User: A tryptophan in a loop, next to a largely nonpolar helix face, marks this site on a YbjN domain-containing protein from Micrococcales. How does my 91-residue minibinder sit against it?

Target: MGFFTKDTSVPTPPALGPLSRDRVTAALDARDMRYAIDDDGDVGGYWDGHLFYFFIMGQSGEYLQTRGRWNRKVGIDQLQAVTEIVNEWNASRLWPKGYVRAEDEVVGVYAEHTVDYEHGVSDQQIDLQLACGISTGLQLFEHLDEKYPAEAAAARAEMDAN

Starting binder: GEAEVIVTIRPLKEVDEEEKLEDLEEIGEYIAEEYGVDADAELEGDRFVIYFSGDAATVYYMMQASAYEIISLVLDLFGFDFPLDIKYVPH

Reply: The binder's helix 2 lies against that tryptophan, W95, and the target helix carrying L128 and C132. A binder loop and strand 4 run past the target's S135, Q139 and R93. All structures and changes in binding described here come from computation, and none from measurement. Each candidate makes one replacement in the parent, meaning the best design so far.

User: What does K87F do in strand 4?

Reply: The lysine lies against the target's R93, close to a like charge. With phenylalanine, the candidate scores far below the parent. It has no reliable predicted placement, so contacts cannot explain the drop.

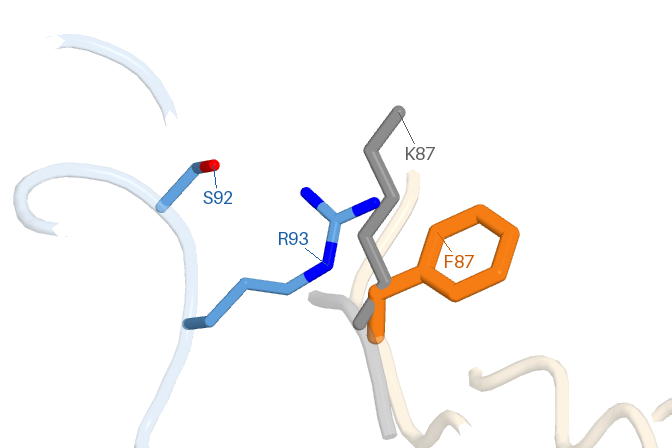
K87F near the target's S92 and R93, with the old side chain gray, the new one orange and target residues blue. The close-ups each come from a single predicted structure, whose polar contacts are dashed; the text follows the consensus of the predictions, so the two can differ.

User: And Y68W, in helix 2?

Reply: The tyrosine touches the target's W95, L128, Q129 and C132, and hydrogen-bonds to Q129. This replacement is computed to be unfavorable. The modelled complex is too uncertain to read, though the larger indole may simply not fit.

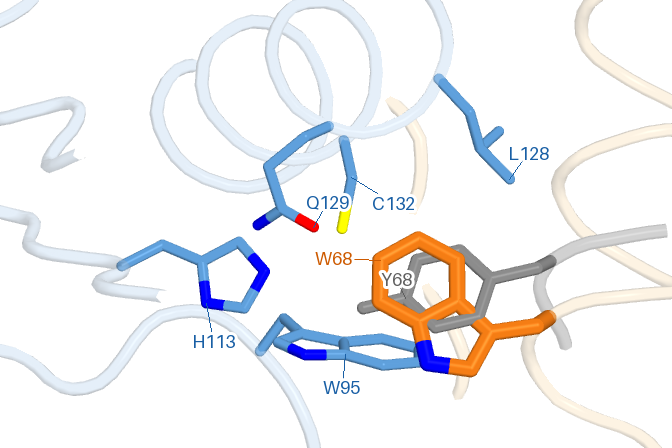
Y68W with the target's W95, H113, L128, Q129 and C132.

User: What about I71F, a turn further along?

Reply: The isoleucine meets the target's W95, L128 and C132. The candidate scores above the parent and takes its place. The ring keeps L128 and C132 and trades W95 for A131 and S135, probably covering the target helix more fully.

Elsewhere, binder D85 gains contact with target W89 and a hydrogen bond to Q139, and binder I86 gains a backbone hydrogen bond with target L94. The binder's M63 and Y68 lose touch with L94 and C132, respectively.

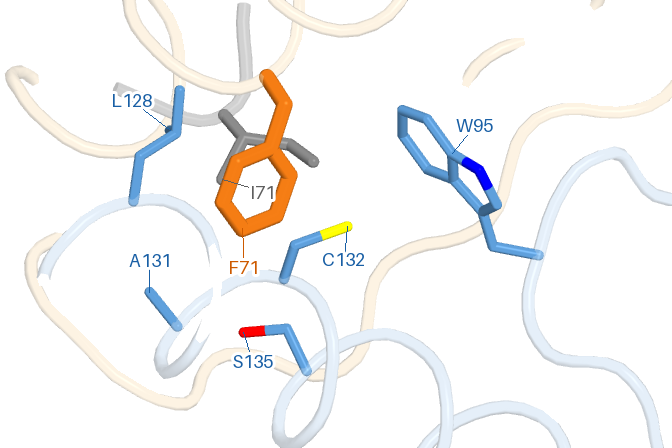
I71F among the target's W95, L128, A131, C132 and S135.

User: How does K87E fare?

Reply: In this parent, the lysine rests against the target's S92 and positively charged R93. Reversing its charge leaves the candidate about level with the parent, which stays. Glutamate keeps those contacts and forms a salt bridge with R93, while binder D81 loses its hydrogen bond to target W47. The changes may offset each other, or the bridge may be worth little in competition with water.

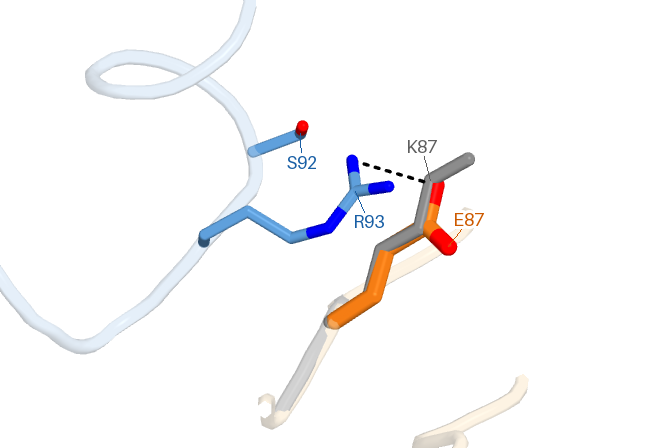
K87E beside the target's S92 and R93.

User: What happens with Y88L, next along strand 4?

Reply: The tyrosine's backbone hydrogen-bonds to that of target S92. Leucine is computed to be strongly unfavorable. That bond disappears, and the residue only grazes S92 and L94. Binder I86 also loses its packing against L94, and binder D81 its bond to target W47. The tyrosine side chain may help hold the strand where its backbone can pair.

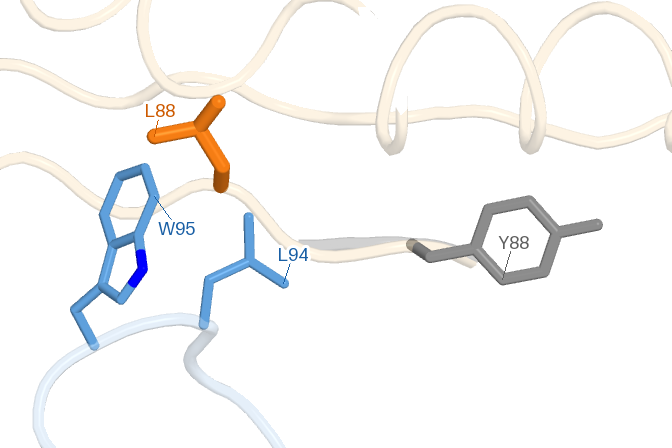
Y88L near the target's L94 and W95, with the old binder laid onto the new pose.

User: And I86W, in the same strand?

Reply: The isoleucine nestles against target L94, and their backbones share a hydrogen bond. This candidate scores far below the parent. Tryptophan loses that hold and merely brushes the target's S92 and R93. Other contacts rearrange, including the loss of the salt bridge from binder R47 to target E146. The indole is probably too bulky to let the strand lie close.

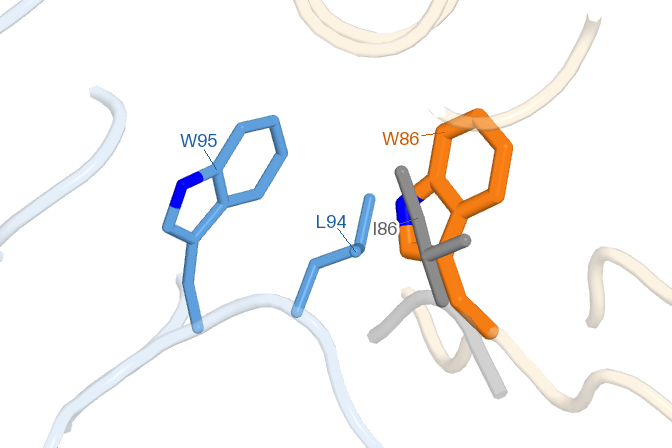
I86W with the target's L94 and W95.

User: What does A67W do in helix 2?

Reply: The alanine's methyl group sits against target W95. The replacement is computed to be highly unfavorable, and no trustworthy arrangement of the complex emerges. A plausible reading is that the helix passes too near W95 to admit a large ring.

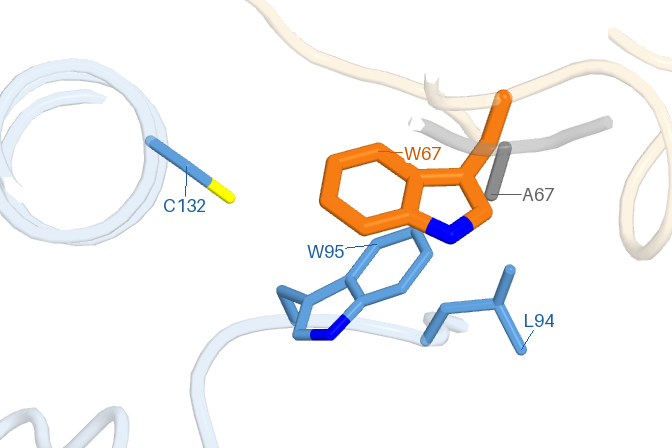
A67W near the target's L94, W95 and C132.

User: How about D85G, in strand 4?

Reply: The aspartate forms a salt bridge with target R93, touches W89 and Q139, and hydrogen-bonds to Q139. With glycine, the candidate scores below the parent. Only a backbone hydrogen bond to Q139 is left there. Losing the carboxylate probably accounts for this, although glycine may also loosen the strand.

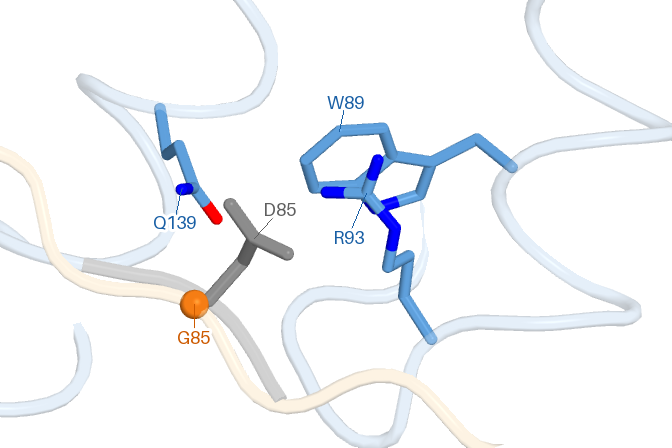
D85G with the target's W89, R93 and Q139.

User: What comes of I86S?

Reply: The parent's isoleucine holds target L94 through both packing and backbone pairing. Serine scores far below it. The new residue finds no lasting contact and the binder shifts, with its F82 losing a backbone hydrogen bond to target S135 and meeting L138 instead. A small polar side chain seems unable to supply the nonpolar contact that seats this strand.

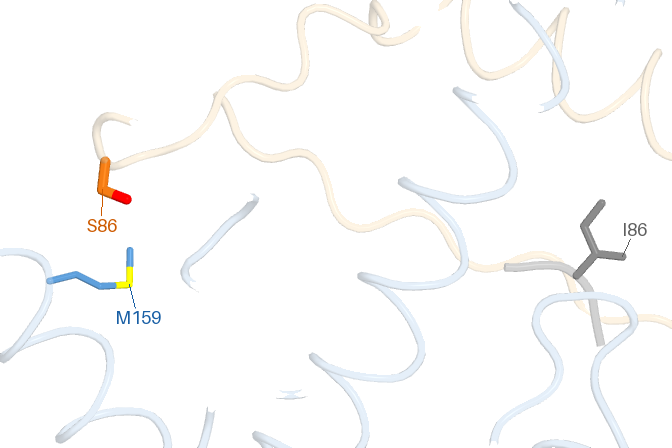
I86S and the target's M159, with the old binder laid onto the new pose.

User: And L84F, earlier in strand 4?

Reply: The leucine pairs with target S135, backbone to backbone. This replacement is computed to be strongly favorable, and it joins I71F in the parent. Phenylalanine keeps the hydrogen bond and also presses against S135. The ring may fill space and shield that bond from water, though so modest a change in contacts hardly explains the size of the gain.

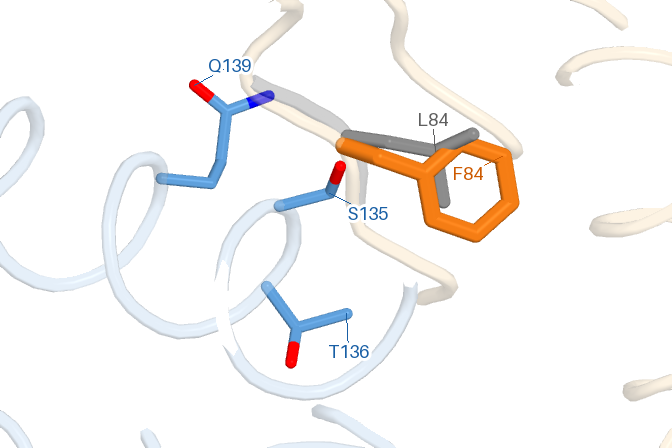
L84F beside the target's S135, T136 and Q139.

User: What about D81L, in the loop before that strand?

Reply: The aspartate hydrogen-bonds to target W47. The candidate scores above the parent, so this replacement is carried forward too. Leucine gives up the bond and settles among the target's M33, A131 and I134. Binder L75 loses contact with A131, and binder F80 with the target's R31 and M33. Covering this nonpolar patch with a matching side chain apparently outweighs those losses.

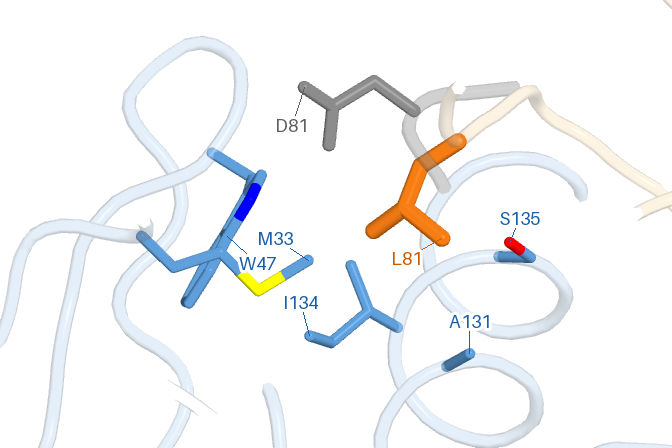
D81L among the target's M33, W47, A131, I134 and S135.

User: How does Q64I do in helix 2?

Reply: The glutamine only skims target L94. The replacement is computed to be roughly neutral and is not kept. Isoleucine makes equally faint contact, so the position is probably too peripheral for added hydrophobicity to matter.

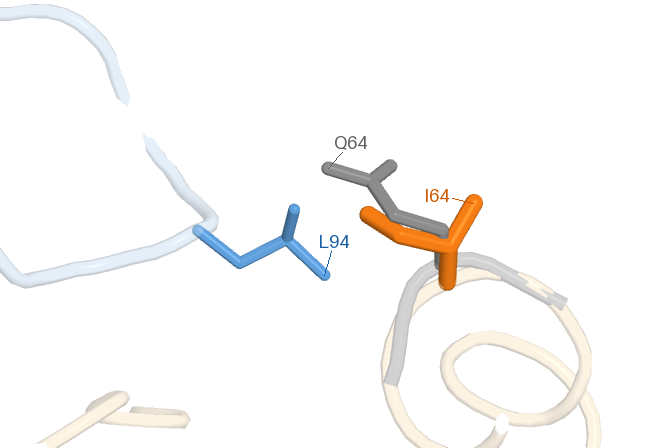
Q64I near the target's L94.

User: And S72Y, in the same helix?

Reply: The serine touches target L128. Candidate and parent score about alike, so serine stays. Tyrosine keeps L128 and reaches target D127 with a hydrogen bond, while binder R10 gains packing against target E142. The extra contacts bring no clear predicted benefit, perhaps because D127 is just as well satisfied by water.

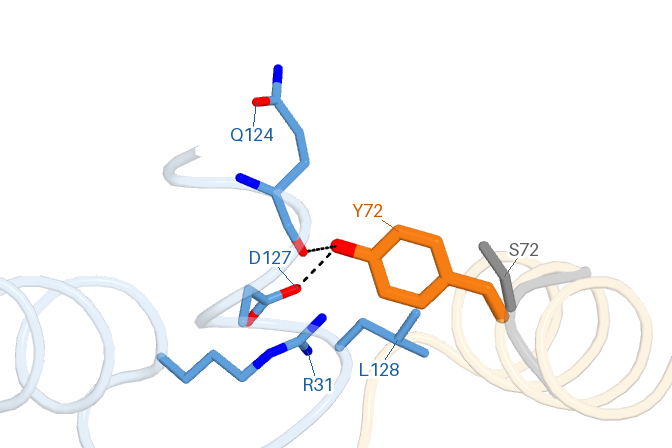
S72Y with the target's R31, Q124, D127 and L128.

User: What does R47K do in strand 3?

Reply: The arginine makes a salt bridge with target E146. Lysine scores on a par with it, and the parent stands. The bridge persists, suggesting that either positive side chain serves.

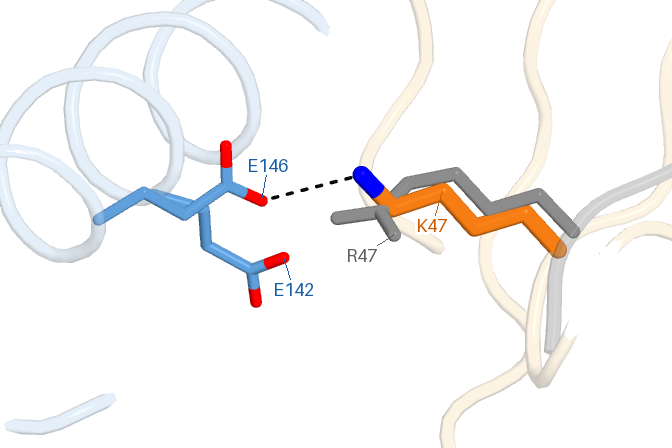
R47K near the target's E142 and E146.

User: What happens with Y68I?

Reply: In the current parent, this helix 2 tyrosine contacts the target's W95, H113, L128, Q129 and C132, with hydrogen bonds to H113 and Q129. Predicted binding is essentially unchanged, and tyrosine is retained. Isoleucine keeps only W95, L128 and C132. Together with Y68W, this suggests that nonpolar packing of a suitable size matters more here than the hydrogen bonds.

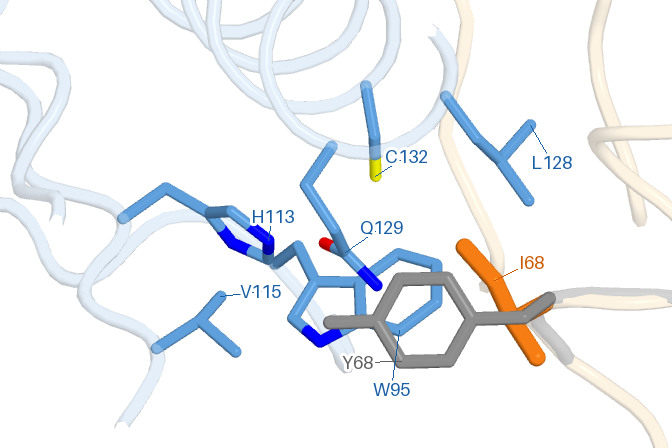
Y68I among the target's W95, H113, V115, L128, Q129 and C132.

User: How about I86L?

Reply: The isoleucine still lies against target L94 and pairs with its backbone. This candidate scores about even with the parent and does not displace it. Leucine preserves the backbone bond while its side chain meets target W95 instead. Given the tryptophan and serine results, the position appears to need a medium-sized aliphatic residue.

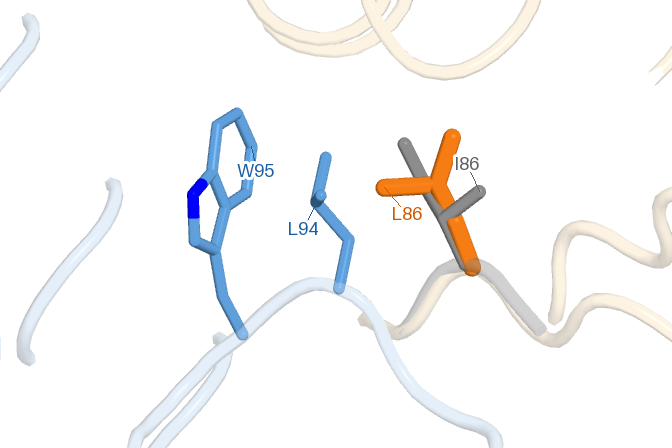
I86L beside the target's L94 and W95.

User: And F84Q?

Reply: The phenylalanine leans on target S135 and shares a backbone hydrogen bond with it. Glutamine is computed to be strongly unfavorable. The bond survives but the packing goes, and binder R10 comes near the like-charged target R156. Since leucine, phenylalanine and glutamine all make the backbone bond, the ring is the likely source of the advantage.

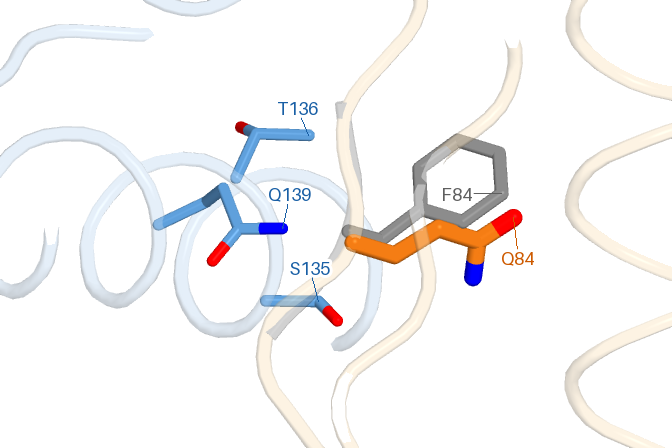
F84Q with the target's S135, T136 and Q139.

User: Which design ranks highest overall?

Reply: The one carrying I71F, D81L and L84F. It scores far above the start, and its interface is predicted with confidence.

Final binder: GEAEVIVTIRPLKEVDEEEKLEDLEEIGEYIAEEYGVDADAELEGDRFVIYFSGDAATVYYMMQASAYEIFSLVLDLFGFLFPFDIKYVPH

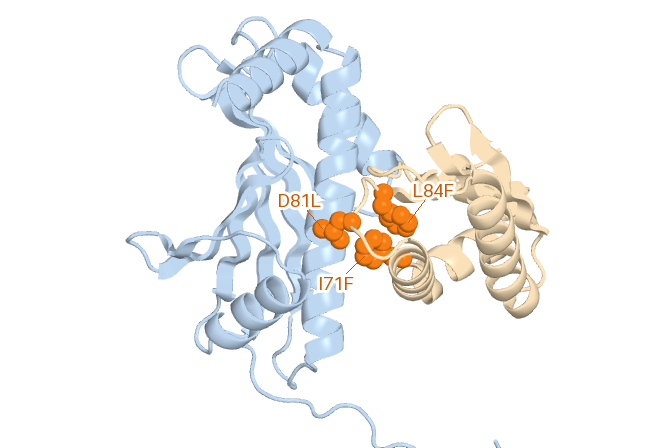
The whole final complex, with the target pale blue, the binder pale orange and the side chains that differ from the start as orange spheres.

User: So what does this target want from a binder?

Reply: The predictions favor nonpolar cover for the target helix running from L128 past S135: phenylalanine at binder position 84 above all, another at 71, and leucine at 81 for the patch formed by the target's M33, A131 and I134. They also favor a strand 4 whose backbone pairs with the target's S135, L94 and S92. On that strand, they prefer aspartate at 85 facing target R93, isoleucine or leucine at 86, and tyrosine over leucine at 88. Against target W95, alanine suits binder position 67, and tyrosine or isoleucine suits 68.

The binder tolerates R47K, Q64I, S72Y and K87E with no clear computed gain, so an added salt bridge or hydrogen bond is not enough in itself. The choices to avoid, by these predictions, are tryptophan at 67, 68 or 86, phenylalanine at 87, glycine at 85, and polar side chains such as glutamine at 84 or serine at 86.